# Fitting a minibinder to an acidic, aromatic surface

How do you grip a surface that mixes greasy rings with negative charges? The site on this target, a DUF2247 family protein, is a largely helical stretch where tyrosines and a tryptophan sit among aspartates and glutamates. Covering the rings can pay, but burying a carboxylate without a polar partner is costly.

The target sequence: MKLQPTPAQAMALLASGMLDVEAFPDIAAQWLADGMDSENLRMLAGADNEDPNDIRDLWTSTLKDLELQPIPLEERWPLIWAYELATWKAGERTKGQVLRDAVRYLREVEYEDRDADEAYDLWQLWDELSSNYYLPLRTDAEIWADVERYLHSFD

The starting minibinder, 87 residues long: MAKEKRKKLVDNLNISPFRKKNYLRLIDGIVEGKRPISYFSAFFMLKDLFGKSIKEAKDLIGDDEENFEEAKQKVKDFLKKYKDEDE

Computed backbone of the complex, before any changes:
């Protein structure tokens, strides 16, 4: 079973446009297994083959049932980062996915989260890769090695 | 001499040690004419080197990722201060 986000992590991912409707049933199943419960949570956990609009409706109702609060901007990145690292360490997310997710986060929050240091670290590597067609500085392979070294520094 | 000045410029930034190393490589490459200034590099240099707020940097650079010549020139002009005649 793939690692699922905690409720706080899911709310942070959702607020940042980083959580797709296809993920909701498995998240719900894990929250049930963790001891959370509501009628809508049970229905959502079994909805993996339902219409996406129905899944979104069940998700919205489940958030209400569980009284999950919006995550303010300053709390989002630490929650997202913890989830990204956990899934990378578990082999469920590639270093390329982590890199792109950091860029996606910063763009989604319009760079307003000044304290998301890891996102900016990764973003700079992404920018270097994207601009590397005049490669006198270092190879793509060297940049990717730096991405991997960076991620391992959090072991 | 100029390389040491660029190192001091980057070392004084309030950014991670990881970014300082990569930032210095980027600045050296730009000054030596080996690397163009990307839109996002220019945006963050306005923020980091010029002390601009995010709003000020966005206002200066605009939202056209393919056409940001005024911001690009501002960054180039700033970096000339940190260039030897031989570079």
């Amino acid at each position: 079973m793939k690692l699922q986000p905690t409720p706080a992590q899911a709310m942070a991912l959702l607020a940042s446009g980083m959580l797709d409707v296809e993920a909701f049933p498995d998240i719900a199943a894990q929250w049930l297994a963790d001891g959370m419960d509501s009628e809508n949570l049970r229905m959502l956990a079994g909805a993996d083959n339902e219409d996406p609009n129905d899944i979104r409706d069940l998700w919205t109702s489940t958030l209400k049932d569980l009284e999950l609060q919006p995550i303010p901007l300053e709390e989002r990145w630490p929650l997202i980062w913890a989830y990204e690292l956990a899934t990378w360490k578990a082999g469920e997310r590639t270093k390329g996915q982590v890199l792109r997710d950091a860029v996606r986060y910063l763009r989604e929050v319009e760079y307003e989260d000044r304290d998301a240091d890891e996102a900016y670290d990764l973003w700079q590597l992404w920018d270097e890769l994207s601009s590397n067609y005049y490669l006198p500085l270092r190879t793509d392979a060297e940049i990717w090695a730096d991405v991997e070294r960076y991620l391992h520094s959090f072991d | 001499m100029a390389k040491e000045k660029r190192k001091k410029l980057v070392d004084n930034l309030n950014i991670s040690p990881f970014r300082k190393k990569n930032y210095l490589r980027l600045i050296d490459g730009i000054v030596e004419g080996k690397r163009p200034i990307s839109y996002f590099s220019a945006f963050f240099m306005l923020k980091d080197l010029f002390g601009k707020s995010i709003k000020e940097a966005k206002d200066l650079i605009g939202d056209d990722e393919e056409n940001f010549e005024e911001a690009k020139q501002k960054v180039k002009d700033f970096l000339k201060k940190y260039k030897d005649e031989d570079e």

Every structure and binding outcome here comes from a prediction model, and none is measured. Each trial edits the parent sequence, meaning the best binder so far, and is compared with it.

## Helices 2 and 3 against the target's rings

Trial 1 puts F40K/F44Y in the binder, which is predicted to weaken binding greatly. In the parent, both phenylalanines lie on helix 3: F40 rests on target W123, and F44 against target Y111, Y120 and W123. The model cannot place the variant reliably. A charge and a hydroxyl may be expensive to bury among these rings, though the two effects cannot be separated.

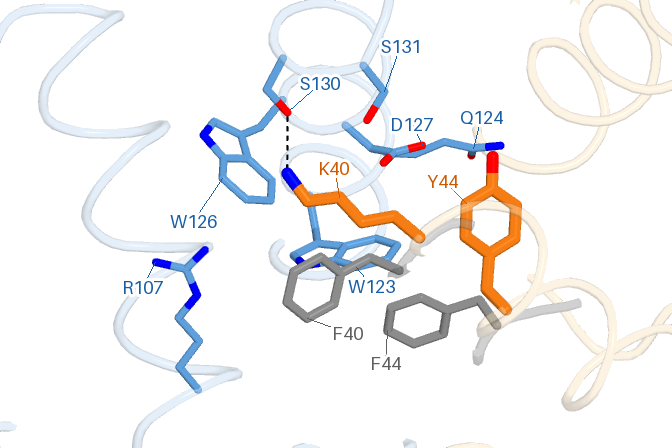
F40K/F44Y near target W123, Q124 and D127, with old side chains in gray, new ones in orange and target residues in blue. These views use one predicted model apiece and draw its polar contacts as dashes; the text counts only contacts that most of the models share.

Trial 2 is variant Y23K/F44V, and its predicted affinity falls far below the parent's. Binder Y23, on helix 2, only grazes target Q124, while valine at 44 offers the target's rings much less surface than phenylalanine. With no dependable model of the complex, either edit could be responsible.

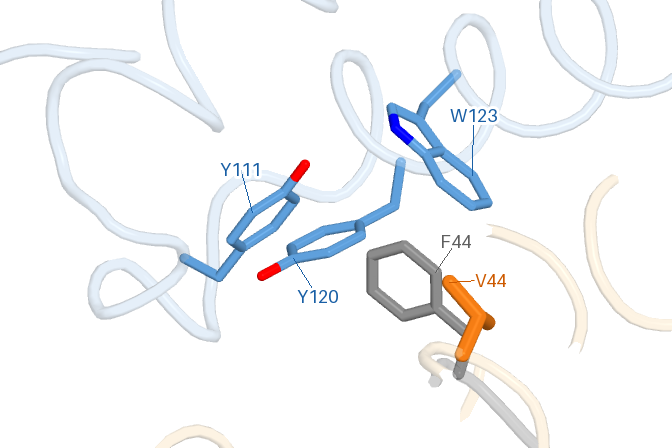
F44V beside target Y111, Y120 and W123.

In trial 3, R19N/K58Y makes a much poorer predicted binder than the parent. The binder's R19, on helix 2, lies along target Y120 and D121. Its K58, on helix 4, forms a salt bridge with target E110 and hydrogen-bonds to that residue's backbone. The variant finds no convincing fit, plausibly because it sheds positive charge facing an acidic surface.

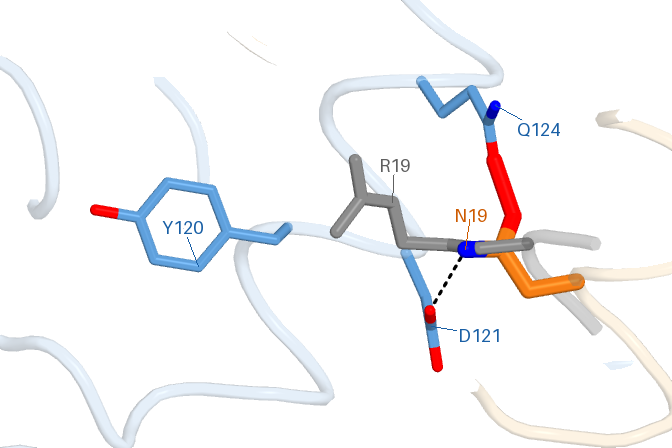
R19N beside target Y120, D121 and Q124.

In trial 4, R25K/F40Q sharply weakens computed binding. Binder R25, on helix 2, leans on target L137 close to the similarly charged R138, and lysine keeps that charge. Glutamine at 40 offers target W123 a polar amide in place of a ring. That looks like the harsher change, but no trustworthy complex emerges to confirm it.

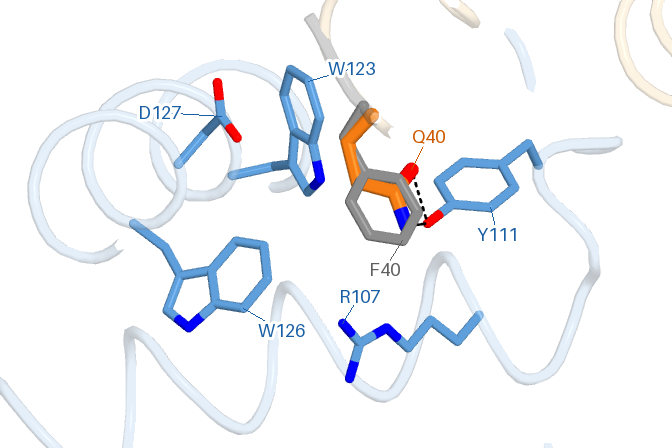
F40Q near target Y111, W123 and D127.

Following F44V/K47R in trial 5, the complex shows improved predicted binding. Binder V44 only brushes target Y120, giving up most of what phenylalanine touched. One turn along helix 3, K47 has no lasting contact in the parent, whereas R47 hydrogen-bonds to target Y120, despite sitting near the positive target R114. Binder F40 also reaches target Q124 and D127, while binder S41 loses its hydrogen bond to D127.

Perhaps the smaller valine makes room for arginine's long, hydrogen-bonding side chain. Trial 2 also contained V44, so either Y23K did the harm there or valine needs R47 beside it. Both edits join the parent sequence.

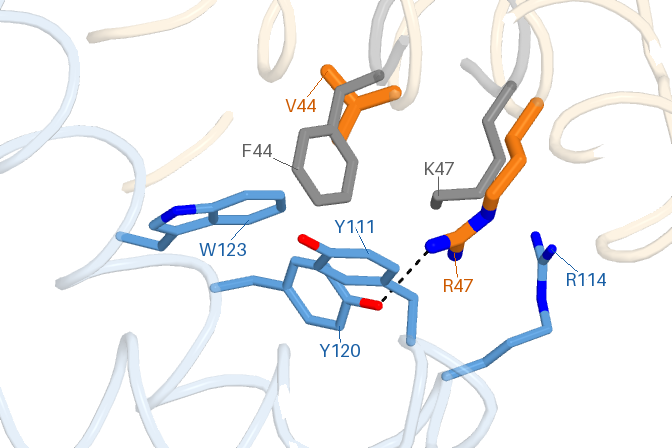
F44V/K47R among target Y111, R114, Y120 and W123.

## Helix 4 and its neighbours at the interface

In trial 6, I54F loosens the binder's predicted hold on the target. I54, on helix 4, sits against target E112 and R114, and the phenylalanine lies against E110, Y111 and E112 instead. Binder N22 gains a backbone hydrogen bond with target Q124, and binder Y39 meets target W123. However, binder K58 loses its hydrogen bond to the target's E110 backbone, and binder E65 its salt bridge with target R107. A large ring may be too bulky for this charged target loop, so I54 stays.

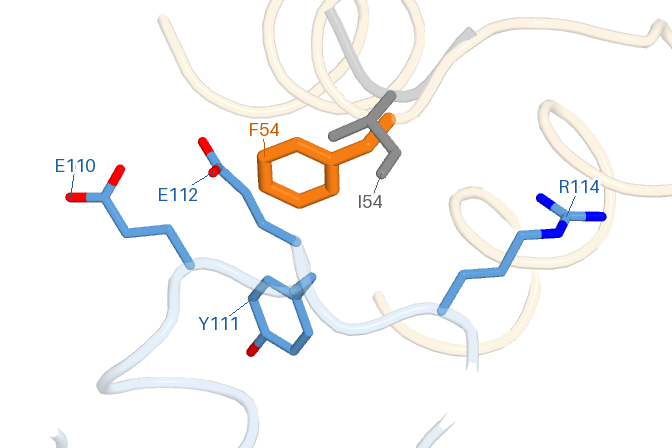
I54F against target E110, Y111, E112 and R114.

Trial 7 places N22Q/F40N/I54Q in the binder, greatly weakening predicted binding. The edits lengthen binder N22, which touches target Q124, remove the F40 ring from target W123, Q124 and D127, and put a flexible amide by target E112 and R114. The model settles on no clear arrangement. Another polar replacement for F40 is suspect, though it again has company.

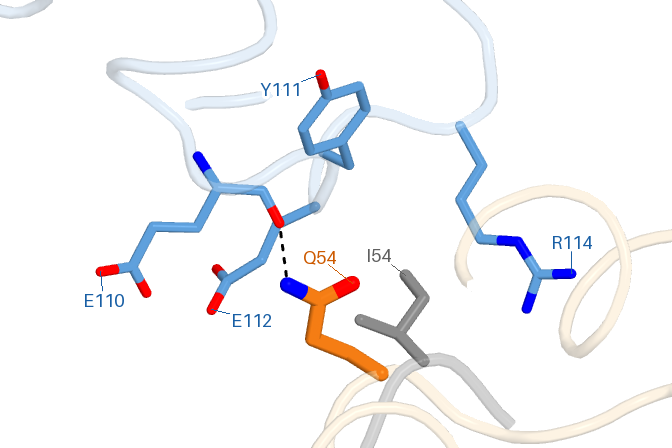
I54Q next to target E110, Y111, E112 and R114.

Trial 8 returns to variant R19N/K58Y, and computed affinity is far lower than the current parent's. Here binder R19 rests on target Y120, and binder K58 makes salt bridges with target E110 and E112. Neither asparagine nor tyrosine can supply a positive charge, and the variant again lacks a credible docked position. At least one of the original residues appears to matter in both backgrounds.

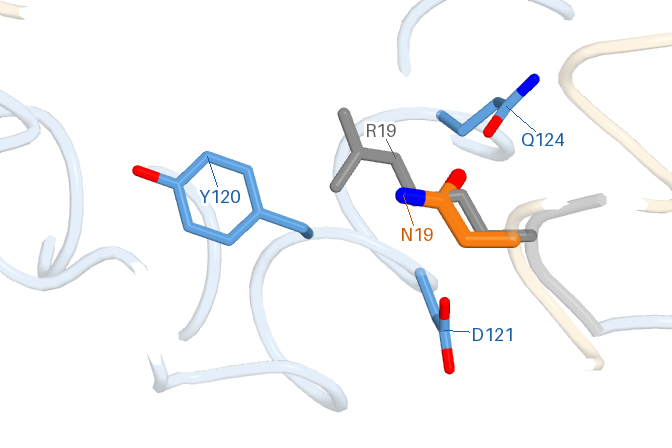
R19N near target Y120, D121 and Q124.

Relative to the parent, trial 9's Y39K/F43L makes a poorer predicted binder. On helix 3, Y39 skims target Y111, while K39 finds no regular partner. L43 still meets Y111, as F43 does. Binder F40 picks up Y111 but leaves target Q124, and binder R35 and I54 lose touch with target S131 and R114, respectively. Removing these rings may unsettle the surrounding fit, and neither edit is kept.

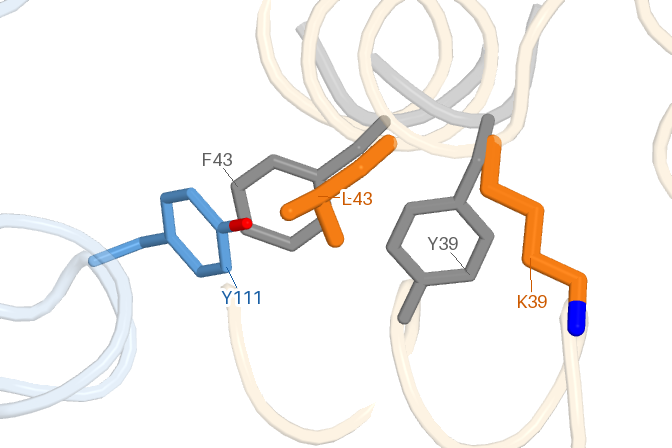
Y39K/F43L beside target Y111.

In trial 10, F18Y/R19K strongly weakens modelled binding. Binder F18, on helix 2, nestles among target D121, L125, D146 and Y150, with R19 next door on target Y120. Both swaps look conservative, yet the model cannot position the variant with confidence. The added hydroxyl may be hard to accommodate, or lysine may miss the flat guanidinium group that suits arginine to an aromatic neighbour.

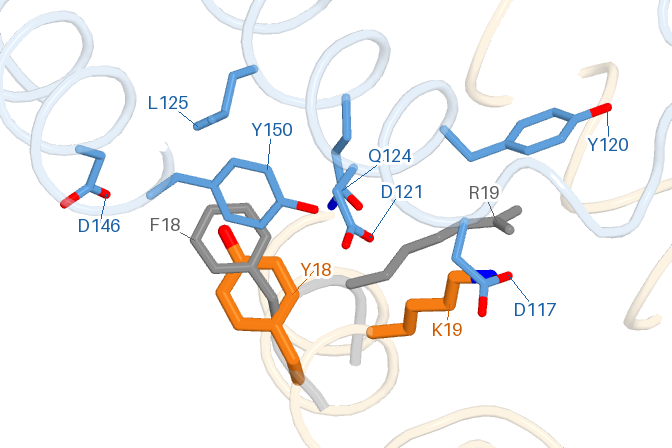
F18Y/R19K among target Y120, D121, L125, D146 and Y150.

Following Y23L/F40L/D48L in trial 11, predicted binding is severely impaired. In the parent, binder Y23 has only a glancing contact with target Q124, and D48, on helix 3, has no consistent one. That draws attention to F40, since leucine is hydrophobic but lacks a flat face for target W123. The complex is too uncertain to test that idea, and the other edits could disturb the binder itself.

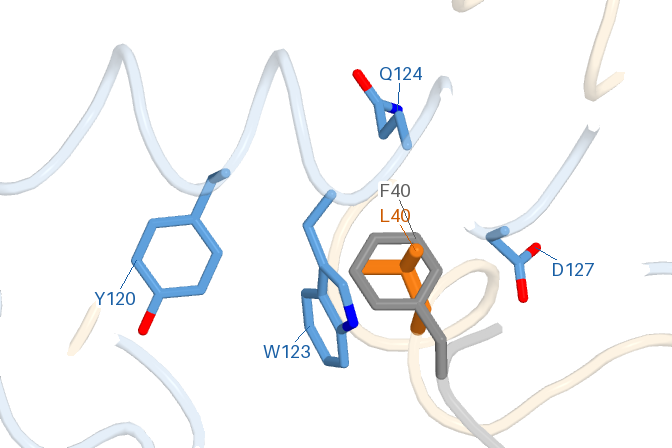
F40L near target Y120, W123, Q124 and D127.

In trial 12, I54T leaves the predicted hold on the target tighter. Threonine at this helix 4 position touches target Y111 and E112, where isoleucine touches E112 and R114. As with I54F, binder N22 gains a backbone hydrogen bond with target Q124 and binder E65 loses target R107, so those shifts cannot explain the opposite outcomes. A compact, partly polar side chain probably suits this loop better than a bulky one. T54 is carried forward.

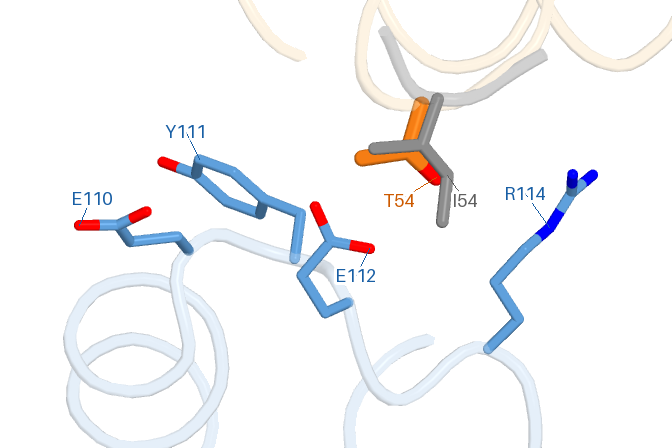
I54T against target E110, Y111, E112 and R114.

## The binder's loops and the adjoining helices

Trial 13 introduces N14D/Y39H/F50M in the binder, which strengthens predicted binding. Loop positions 14 and 50 make no sustained target contact before or after. On helix 3, Y39 now touches target W123 in the parent, and histidine gives that up. Binder R25 also loses a salt bridge with target E128. The contacts do not explain the gain, and all three edits enter the parent sequence together.

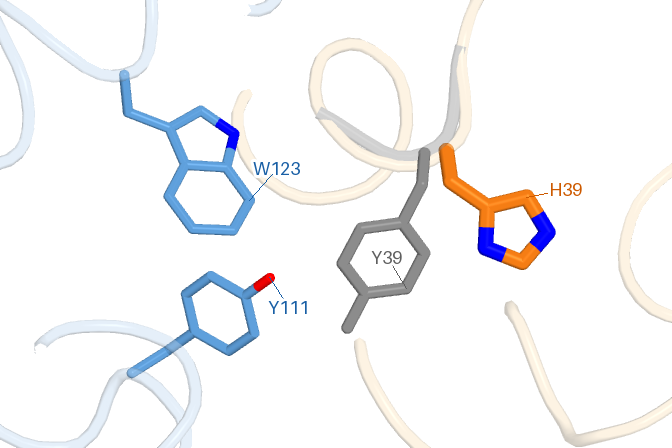
Y39H near target Y111 and W123.

Trial 14 is variant F18H/T54R, with predicted affinity far below the parent's. Histidine brings a polar ring to where binder F18 meets target L125 and Y150. Arginine might seem a natural partner for target E112, but it is much larger than T54 and could also be repelled by target R114. No reliable complex is available to tell these possibilities apart.

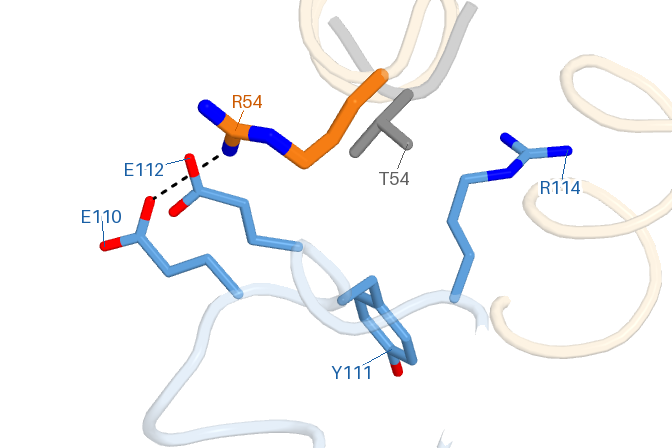
T54R beside target E110, Y111, E112 and R114.

Relative to the parent, trial 15's R35P makes a far poorer predicted binder. From the loop before helix 3, R35 forms a salt bridge with target D127 and lies against target E128 and L137. Proline merely grazes target L135. Binder F40 slips from target Q124 and D127 toward Y111, and gains elsewhere, including a salt bridge from binder R25 to target E128, do not compensate. This lone edit ties the loss to position 35, probably through the missing charge and reach, though proline also constrains the backbone.

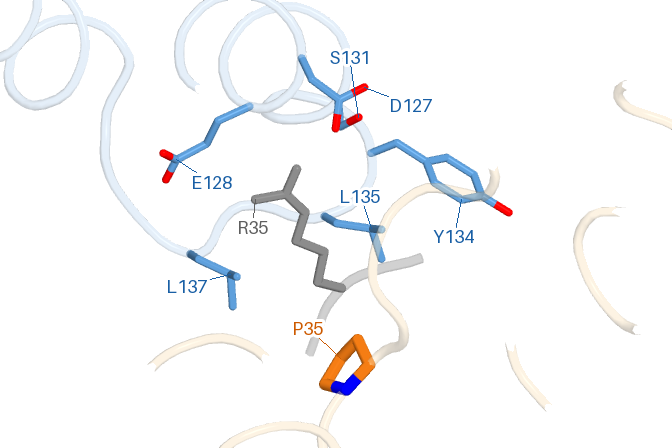
R35P near target D127, E128, L135 and L137.

In trial 16, F18L/R25K/E66K strengthens computed binding. Binder L18 keeps target Y150 but releases D121, L125 and D146. K25 drops arginine's contacts with target L137 and R138, possibly easing repulsion from the latter. Position 66, on helix 5, stays out of contact, although its charge reversal may suit an acidic target.

Elsewhere, binder S16 and R19 settle against target D117, with S16 adding a backbone hydrogen bond, while binder K58 loses its salt bridge with target E110. Leucine may let this end of helix 2 sit differently while staying nonpolar, unlike the tyrosine and histidine tried earlier. No single edit can claim the gain, and all three are kept.

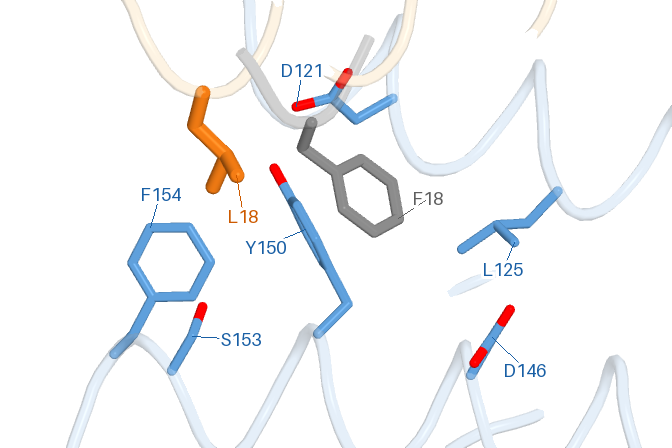
F18L among target D121, L125, D146 and Y150.

Following G33M/F40G/D48V in trial 17, the complex shows heavily impaired predicted binding. Binder G33 sits in a loop just within reach of target L135 and L137, where methionine adds bulk. Glycine at 40 strips the ring from target W123 and may destabilize helix 3. Valine cannot preserve the salt bridge that binder D48 now makes with target R114. The variant has no well-defined binding mode, and any of these could contribute.

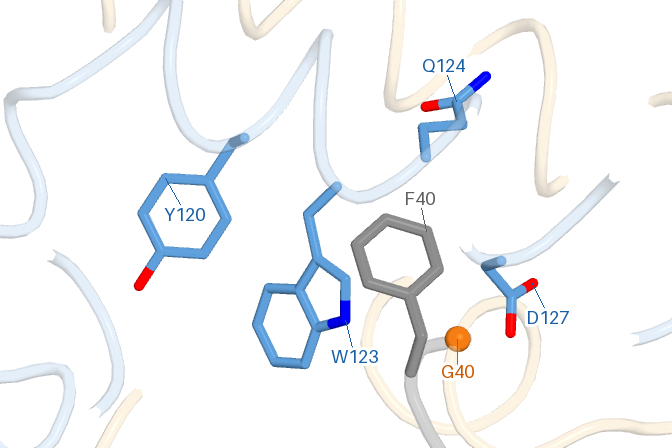
F40G, laid onto the parent's pose, with target Y120, W123, Q124 and D127.

In trial 18, I15E/S38K/F43Y leaves the modelled hold much looser. Binder I15, in a loop, lightly contacts target D117, so glutamate would bring two acids together. S38, just before helix 3, hydrogen-bonds to target D127, in a spot that may be too tight for lysine. F43Y adds a hydroxyl by target Y111 and W123. These remain guesses, since the model cannot dock the variant convincingly.

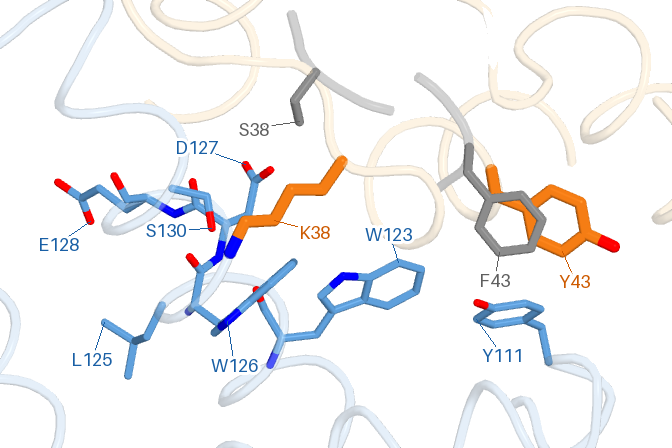
S38K/F43Y, laid onto the parent's pose, near target Y111, W123 and D127.

## The whole interface

The best design comes from trial 16. It carries N14D/F18L/R25K/Y39H/F44V/K47R/F50M/I54T/E66K, has a confidently modelled interface, and is predicted to bind far better than the start.

Its sequence: MAKEKRKKLVDNLDISPLRKKNYLKLIDGIVEGKRPISHFSAFVMLRDLMGKSTKEAKDLIGDDEKNFEEAKQKVKDFLKKYKDEDE

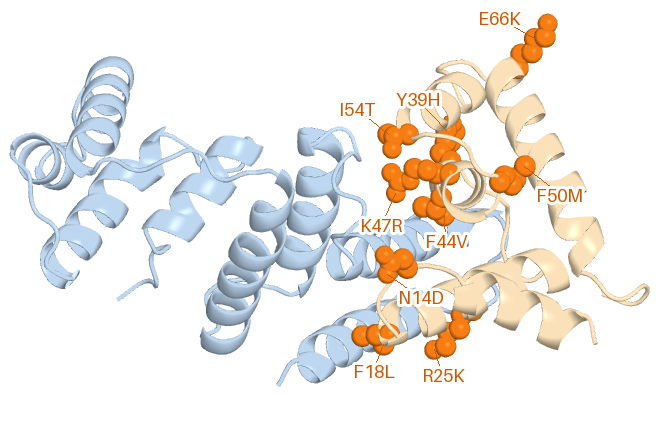
The final complex, with the target in pale blue, the binder in pale orange and side chains that differ from the start as orange spheres.

The predictions favor an aromatic core, with binder F40 on target W123 and binder F43 against Y111 and W123. Every variant replacing either ring fares worse, although always alongside other edits. Nearby, they favor the binder's small V44 paired with R47, which hydrogen-bonds to target Y120 and the Y111 backbone.

Around that core, the models favor well-placed polar partners. Binder R35 pairs with target D127 and E128, R19 with target D117, and D48 with target R114. The binder's short S38 and N22 hydrogen-bond to target D127 and D121, respectively. At the edges, a compact threonine suits binder position 54, and a nonpolar leucine at 18 fits against target Y150.

The clearest things to avoid, each tested alone, are proline at binder position 35 and phenylalanine at 54. More tentatively, the predictions favor keeping polar groups away from binder positions 18, 40 and 43, and not removing the positive charges at 19 and 58 together.